Student: The target is PhoB, the transcriptional regulator of the bacterial phosphate regulon.

Its sequence is: MISQNFTIYIVEDDPDINEILEDNLWREGYRIRTFTDGLKAHDAIVKTPPDLIILDLNLPSMSGIELCKYVRANDTTAEIPIIMLTARSEEIDKIIGFEVGADDYVTKPFSPRELLARVRVHLKRSHKTAFSEFQQQHLRVNFSTHEIFVNEEAVELTPIQFKLLKHLIEAEGKAVSRQNLLDAIWGEDYFGDPRTVDVHITRLREKVDNEGKLILTVKGVGYRWNKN

The starting minibinder is: DEDEEEDERIMDVLLIIVMILRQLIRRIRRRGNGPGSRRILRILEIISFVVRLAMRMVRRRRRRRRRRRRDRRDRDQ

Folding the sequences together gives this model.
Amino acid sequence: MISQNFTIYIVEDDPDINEILEDNLWREGYRIRTFTDGLKAHDAIVKTPPDLIILDLNLPSMSGIELCKYVRANDTTAEIPIIMLTARSEEIDKIIGFEVGADDYVTKPFSPRELLARVRVHLKRSHKTAFSEFQQQHLRVNFSTHEIFVNEEAVELTPIQFKLLKHLIEAEGKAVSRQNLLDAIWGEDYFGDPRTVDVHITRLREKVDNEGKLILTVKGVGYRWNKN
Amino acid sequence: DEDEEEDERIMDVLLIIVMILRQLIRRIRRRGNGPGSRRILRILEIISFVVRLAMRMVRRRRRRRRRRRRDRRDRDQ
Repeated sequence: MISQNFTIYIVEDDPDINEILEDNLWREGYRIRTFTDGLKAHDAIVKTPPDLIILDLNLPSMSGIELCKYVRANDTTAEIPIIMLTARSEEIDKIIGFEVGADDYVTKPFSPRELLARVRVHLKRSHKTAFSEFQQQHLRVNFSTHEIFVNEEAVELTPIQFKLLKHLIEAEGKAVSRQNLLDAIWGEDYFGDPRTVDVHITRLREKVDNEGKLILTVKGVGYRWNKN
Repeated sequence: DEDEEEDERIMDVLLIIVMILRQLIRRIRRRGNGPGSRRILRILEIISFVVRLAMRMVRRRRRRRRRRRRDRRDRDQ
């Protein structure tokens, strides 16, 4: 479940369908606004842009195609993910041929589960920095760019050091054995001494954890990340 | 719980049915109004109304269940 309070606008002229979609998205932690009219939706998008738009093609007053084109033409809204709801798969080919600019298309009838999955994918893609950046105390890490900062100064890690840091952070405080670290980072076919991990942890600590407060040794087991 | 999970499945099915009925009604209206088309359209609209009524009843039931859980929590605080 995404806890970032993303805002999603649903533009669908059927109020009963809107309410069910809103209920499903709300349960996932999203903030929702629904619209039954394309013109009102357009005004709201321009005034207070959402993080994602779910958009039916067949709308009164302003068609979903027109709305999508207006959103794409405005620099402040051009990058908002748009998922189009369409009655037929054949319509998708025509829409793509017109270069309308939607990010995804879902044919009716669809299940709420299918729509939720597509929403998650597009929010993750469009807000990649929010999902790939980690900060705790003096350490800031961008897992996408491999940029690491300690007290706002750039630090270079070896590929092994970066993989160790990432694996420990992703374990979220669970102790990871030396053998598991060896397997995950050097590969399951590597038959070296698990204490090789100790050498690389020591060097990693020197670069990002010189006070020993982030990477904790668990005697007889291995290492863990201090989530505090 | 099992009652909330069952209601969720029911709502998913009802949503699919509503979308199908809505598409069918729209298709019949576009093709014009023969004598048989008006009768079929009326029947489909009645079915759609009944399905939507069922959706609203399930939503009310789910809301009442949520209120009872919240009220129970507030008393236990």

How does it sit on the target?

Tutor: Every structure and outcome here comes from computational prediction, with nothing measured. In binder helix 1, Met11, Leu15 and Val18 cover the target's helical Ile17/Ile20 patch, while Ile16, Met19 and Ile20 meet the target loop around Pro109. Binder Arg22 and Arg26 reach the acidic target stretch from Glu12 to Asp14.

In binder helix 2, Met55 rests against target Asp16 and Ile20, while Arg52, Arg56 and Arg59 form salt bridges along target Asp14, Asp16, Glu19 and Asp23.

Student: What do Ile16Asn and Val18Ala do in the first trial?

Tutor: The modelled interaction gets much weaker. Binder Asn16 keeps the contact with target Pro109 and adds a hydrogen bond to the Phe110 backbone, but Ala18 loses valine's contact with target Ile17. Reduced nonpolar packing may outweigh the new bond, though the two effects can't be separated. The start remains the current lead.

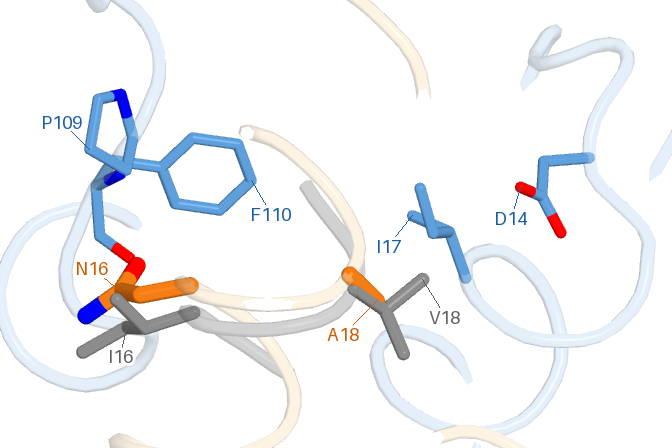
Ile16Asn and Val18Ala near target Ile17, Pro109 and Phe110, with old side chains gray, new ones orange and target residues blue. These views use one predicted model apiece and draw its polar contacts as dashes; the text follows the consensus of the predictions, so the two can differ.

Student: What about Met19Leu with Arg56Ile?

Tutor: That design is predicted to bind far worse and is dropped. Originally, binder Met19 lies against target Lys108, Pro109 and Phe110, and binder Arg56 pairs with target Asp16. The variant can't be placed reliably, so its contacts are unknown. Branched leucine might fit the loop less well than flexible methionine.

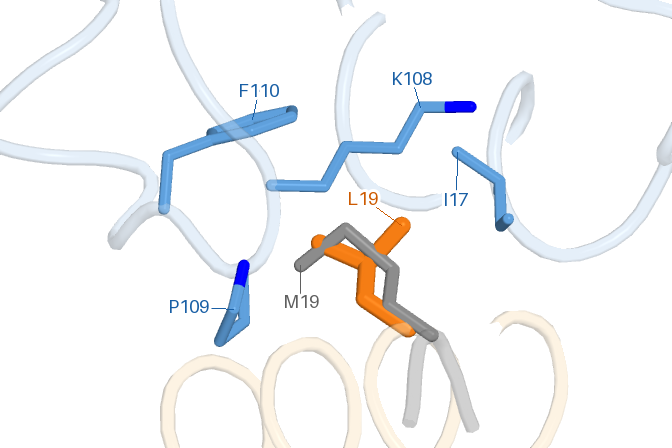
Met19Leu beside target Ile17, Lys108, Pro109 and Phe110.

Student: And Gln23Asp with Arg59Leu?

Tutor: This is expected to be a stronger binder, and it becomes the current lead. Binder Leu59 gives up arginine's salt bridges to target Glu19 and Asp23 but lies against both and reaches target Ile20. Binder Arg63 takes over the pairing with target Asp23. Binder position 23, in helix 1, only grazes the target either way. Extra coverage of the nonpolar patch is a plausible reason, but neither substitution is tested alone.

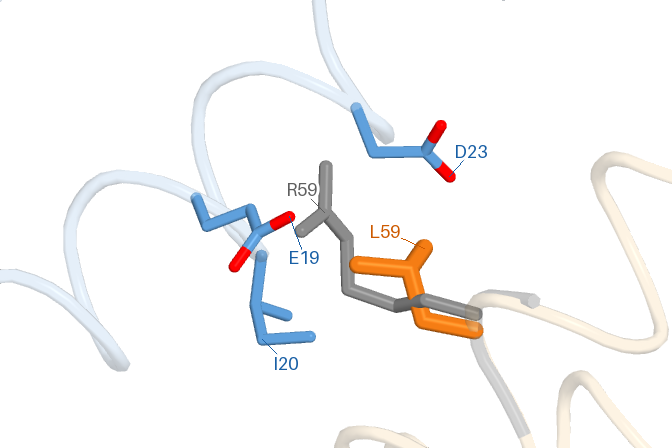
Arg59Leu near target Glu19, Ile20 and Asp23, with the old binder overlaid on the new pose.

Student: From there, how do Met11Trp and Arg70Asn fare?

Tutor: The modelled interaction gets weaker, so neither stays. Binder Trp11 touches target Ile20 as methionine does, but binder Leu59 loses its contact there. Position 70 in helix 2 has no lasting contact in either form. The bulky ring may disturb the neighbouring packing.

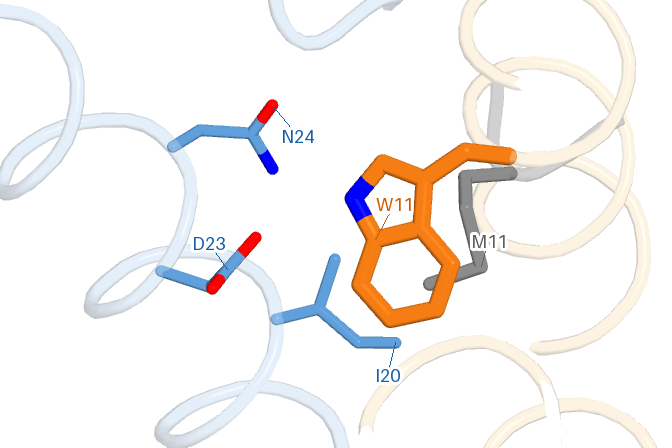
Met11Trp beside target Ile20, Asp23 and Asn24.

Student: What happens with Leu15Asn and Arg62Leu?

Tutor: The pair is predicted to bind much worse and is discarded. Binder Leu15 spans target Ile17 and Pro112, whereas Asn15 touches Ile20 instead. In helix 2, Leu62 loses arginine's contact with target Arg27. A polar amide probably suits the nonpolar patch poorly, although either change could contribute.

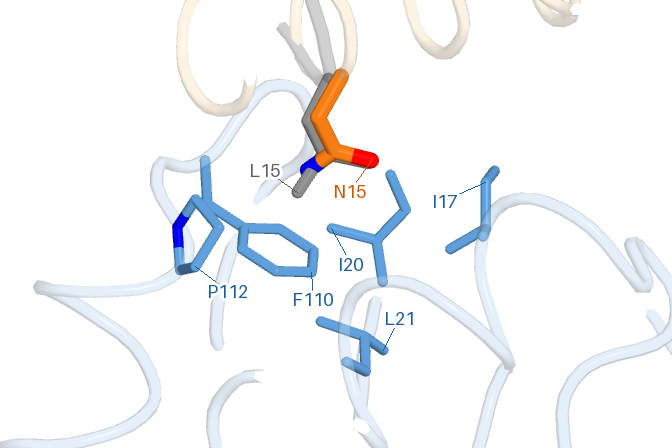
Leu15Asn among target Ile17, Ile20, Leu21, Phe110 and Pro112.

Student: What does Met11Gln do alone?

Tutor: The modelled interaction gets stronger, making this the current lead. Binder Gln11 rests against target Ile20 just as methionine does, so the contacts don't explain the gain. Perhaps this spot suits a slender side chain with a polar tip, which would also fit the tryptophan result.

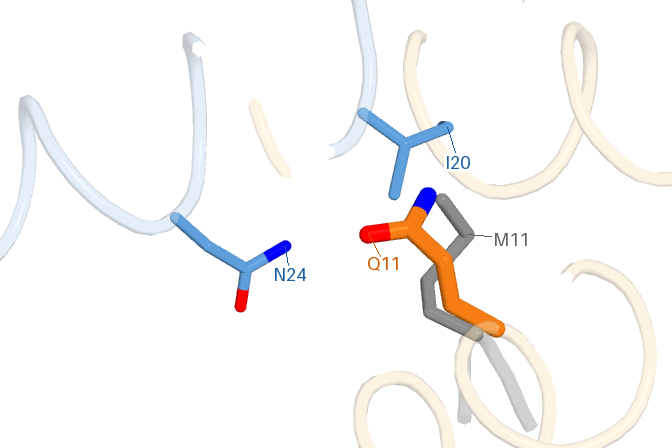
Met11Gln beside target Ile20 and Asn24.

Student: How about Leu24Glu?

Tutor: Predicted binding is about the same, and the substitution isn't kept. Neither side chain at this helix 1 position steadily touches the target, so the added charge has no evident partner.

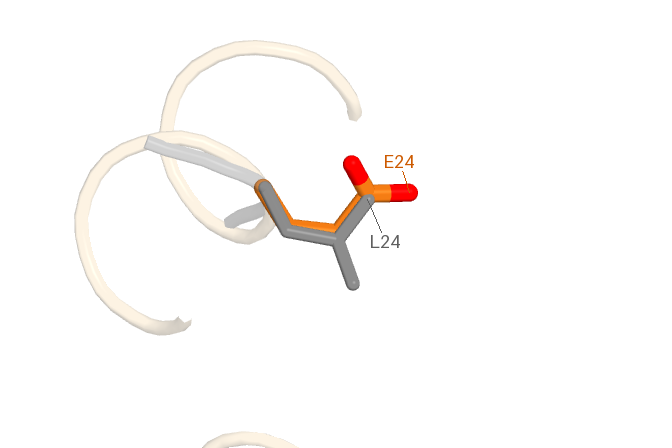
Leu24Glu, with no target residue near enough to draw.

Student: What comes of Ile16Val with Arg62Trp?

Tutor: A much weaker binder is expected, so the current lead stands. Binder Val16 still meets target Pro109, and Trp62 extends the old contact with target Arg27 to Asp23 and Asn24. However, binder Leu59 comes off target Ile20. The large ring might shift helix 2, or valine might fit the loop poorly. A side chain touching more residues doesn't guarantee a better design.

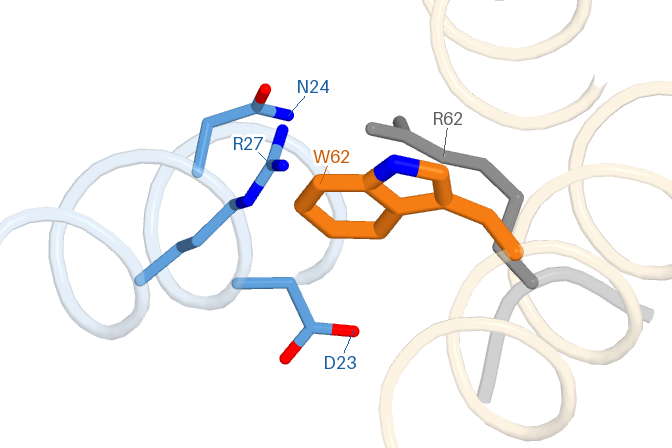
Arg62Trp beside target Asp23, Asn24 and Arg27.

Student: And the charge reversal Arg72Glu?

Tutor: The modelled interaction is essentially unchanged, and arginine stays. This position lies far along helix 2, where neither residue engages the target.

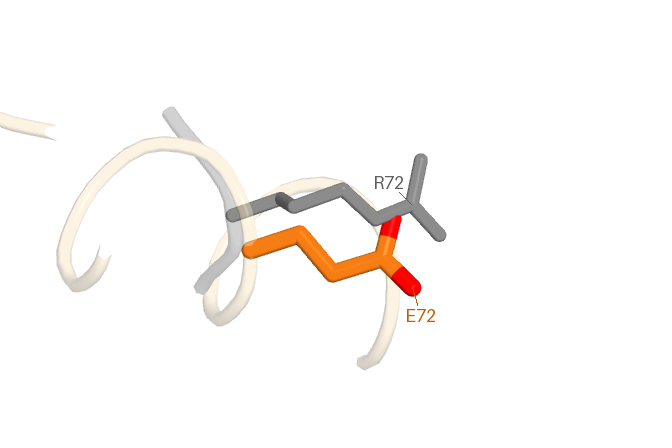
Arg72Glu, with no target residue within drawing range.

Student: What about Arg22Gln together with Arg27Leu?

Tutor: The design is predicted to bind about as well, and neither is adopted. Binder Arg22 forms salt bridges with target Glu12, Asp13, Asp14 and Asp56, but sits near positive Lys108. Gln22 instead hydrogen-bonds to target Asp14 and Lys108. In helix 1, binder Leu27 makes no lasting contact and removes a positive charge near target Arg88. Reduced repulsion and new hydrogen bonds may offset the lost attraction.

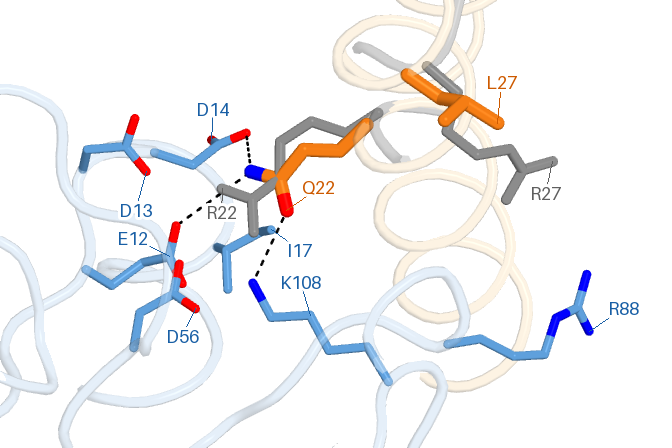
Arg22Gln and Arg27Leu near target Glu12, Asp13, Asp14, Asp56, Arg88 and Lys108.

Student: How does Ile16His fare?

Tutor: Predicted binding hardly changes, so isoleucine remains. Binder His16 keeps target Pro109 and also reaches Phe110 and Ser111. This position evidently accepts a more polar residue, so polarity alone is unlikely to explain the trial containing Asn16.

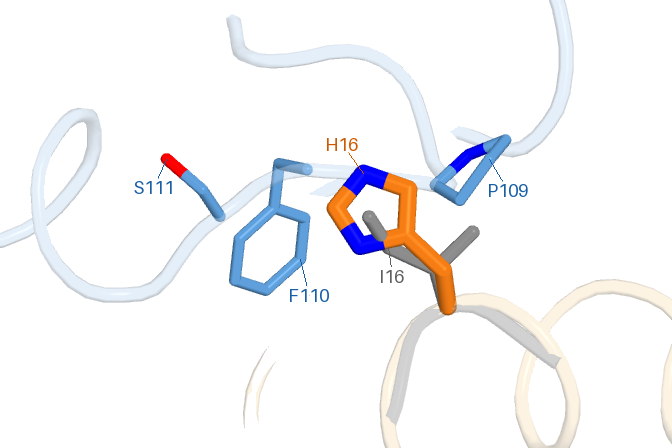
Ile16His near target Pro109, Phe110 and Ser111, with the old binder overlaid on the new pose.

Student: What do Leu15Ser and Arg66Ile do?

Tutor: They make the modelled interaction far weaker and are set aside. Binder Leu15 touches target Ile17, Ile20 and Pro112, while little Ser15 retains only Pro112. In helix 2, Ile66 still meets target Arg27 but loses Trp26 and the salt bridge to Asp23. Both polar replacements of Leu15 accompany large losses, suggesting that its nonpolar bulk matters, though neither is isolated.

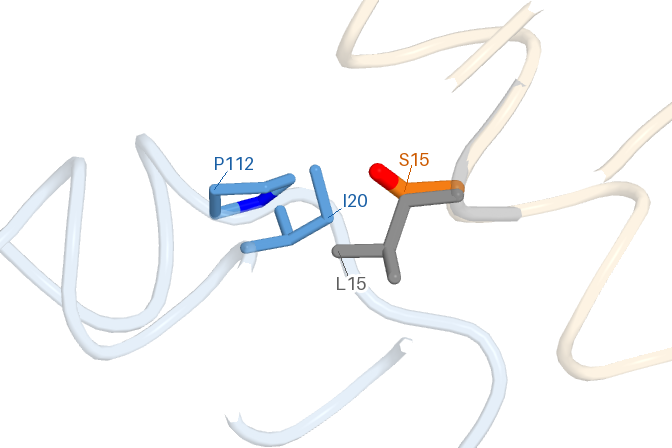
Leu15Ser near target Ile20 and Pro112, with the old binder overlaid on the new pose.

Student: And Arg66Phe by itself?

Tutor: It is expected to be a comparable binder and isn't carried forward. Binder Phe66 keeps the contacts with target Trp26 and Arg27 without the salt bridge to Asp23. That bridge therefore looks dispensable, which points further toward Ser15 in the previous trial.

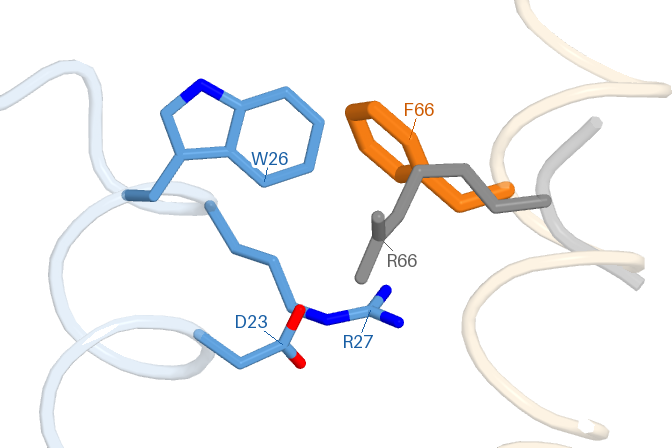
Arg66Phe beside target Asp23, Trp26 and Arg27.

Student: What happens with Asp23Thr on the binder?

Tutor: The modelled interaction stays about level, and aspartate is retained. It only brushes target Ala87, and threonine makes no lasting contact. This tolerance hints that Leu59 drives the earlier paired gain, without proving it.

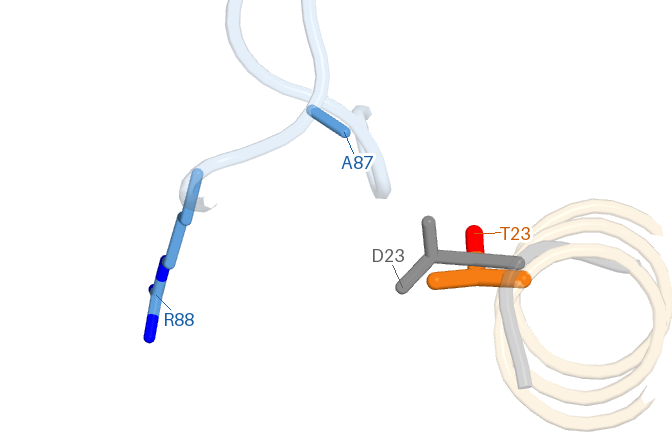
Asp23Thr near target Ala87 and Arg88.

Student: How about Ile16Met with Arg52Glu?

Tutor: That pair is predicted to bind worse and isn't kept. Binder Met16 adds target Phe110 to the Pro109 contact. Binder Glu52 still touches target Asp16, but replaces arginine's salt bridges to Asp14 and Asp16 with a negative charge beside both. Repulsion is a reasonable explanation, though methionine's share is unknown.

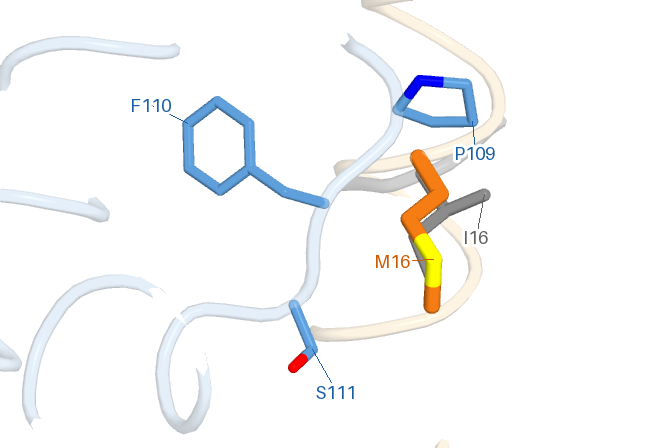
Ile16Met beside target Pro109, Phe110 and Ser111.

Student: What about Glu4Asp and Arg22Ile?

Tutor: Predicted binding is much the same, leaving the current lead in place. Early in helix 1, Asp4 preserves the salt bridge to target Arg27. Binder Ile22 loses arginine's salt bridges and only skims target Asp14 and Ile17. Binder Val18 also loses target Ile17, and binder Arg26 loses target Asp13. The contacts don't explain why this costs so little, but Arg22 again looks replaceable.

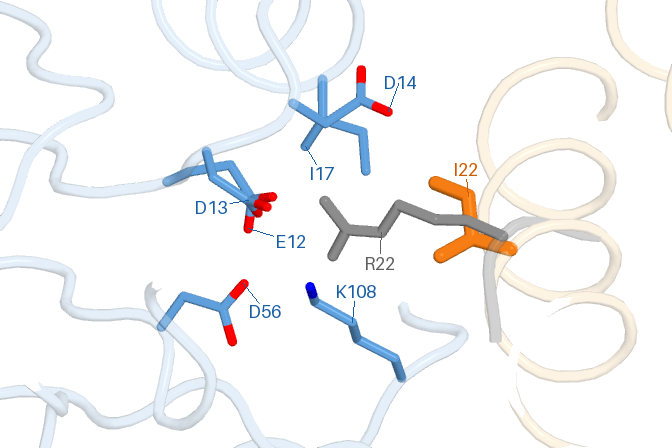
Arg22Ile near target Glu12, Asp13, Asp14, Ile17, Asp56 and Lys108.

Student: What does Arg56Thr do?

Tutor: It leaves the modelled interaction about as strong and isn't adopted. Binder Thr56 loses the salt bridge to target Asp16 and makes no steady replacement, while binder Glu8 gains one with target Arg113. This casts suspicion on Met19Leu in its pairing with Arg56Ile, although isoleucine and threonine need not behave alike.

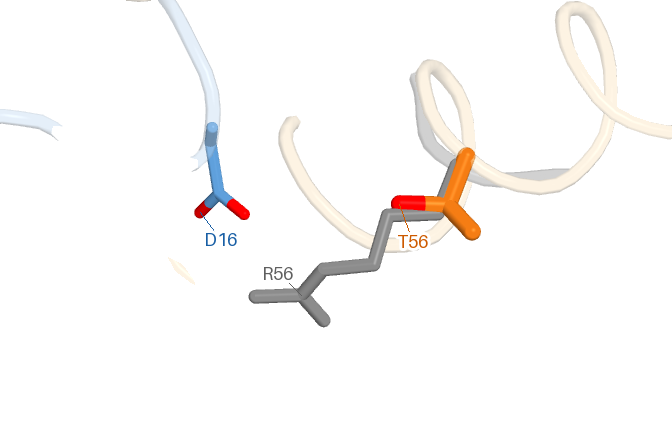
Arg56Thr beside target Asp16.

Student: And Arg52Leu?

Tutor: This is expected to be a far weaker binder, so arginine stays. Binder Leu52 still touches target Asp16 but cannot form salt bridges with it or Asp14. Binder Met55 also loses target Asp16, and binder Arg26 loses target Asp13. Both replacements at position 52 suggest that positive charge matters here. The contacts don't show why leucine fares worse than the pair containing glutamate.

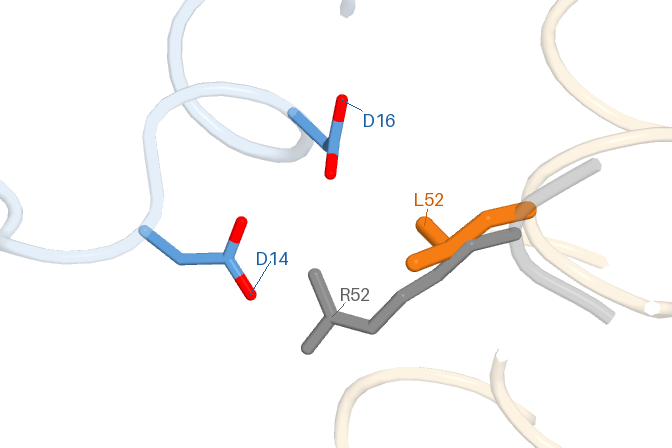
Arg52Leu beside target Asp14 and Asp16.

Student: Which design is best overall?

Tutor: The one carrying Met11Gln, Gln23Asp and Arg59Leu. It is predicted to bind far better than the start, with a confidently modelled interface.

Its sequence is: DEDEEEDERIQDVLLIIVMILRDLIRRIRRRGNGPGSRRILRILEIISFVVRLAMRMVLRRRRRRRRRRRDRRDRDQ

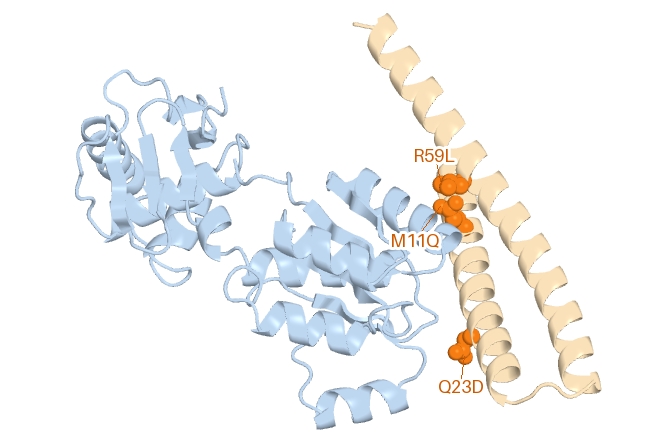
The whole final complex, with the target pale blue, the binder pale orange and side chains that differ from the start as orange spheres.

Student: So what does this target want from a binder?

Tutor: The predictions favor a nonpolar centre bordered by well-placed positive charge. Binder Leu15 covers target Ile17, Ile20 and Pro112, binder Leu59 extends that cover, and flexible binder Met19 lies along the target's Pro109 loop. Support for each comes from paired substitutions. Single substitutions give firmer support to binder Arg52, facing target Asp14 and Asp16, and to binder Gln11, beside target Ile20.

Salt bridges appear unequal in value, since binder Arg22, Arg56 and Arg66 can each be replaced with little predicted change. Binder positions 23, 24 and 72 also tolerate the changes tried, and position 16 accepts isoleucine or histidine.

The predictions argue against leucine or a negative charge at binder position 52, and against small or polar residues at 15. More tentatively, they disfavor leucine at 19 and tryptophan at 11 or 62, where the added bulk coincides with binder Leu59 leaving target Ile20.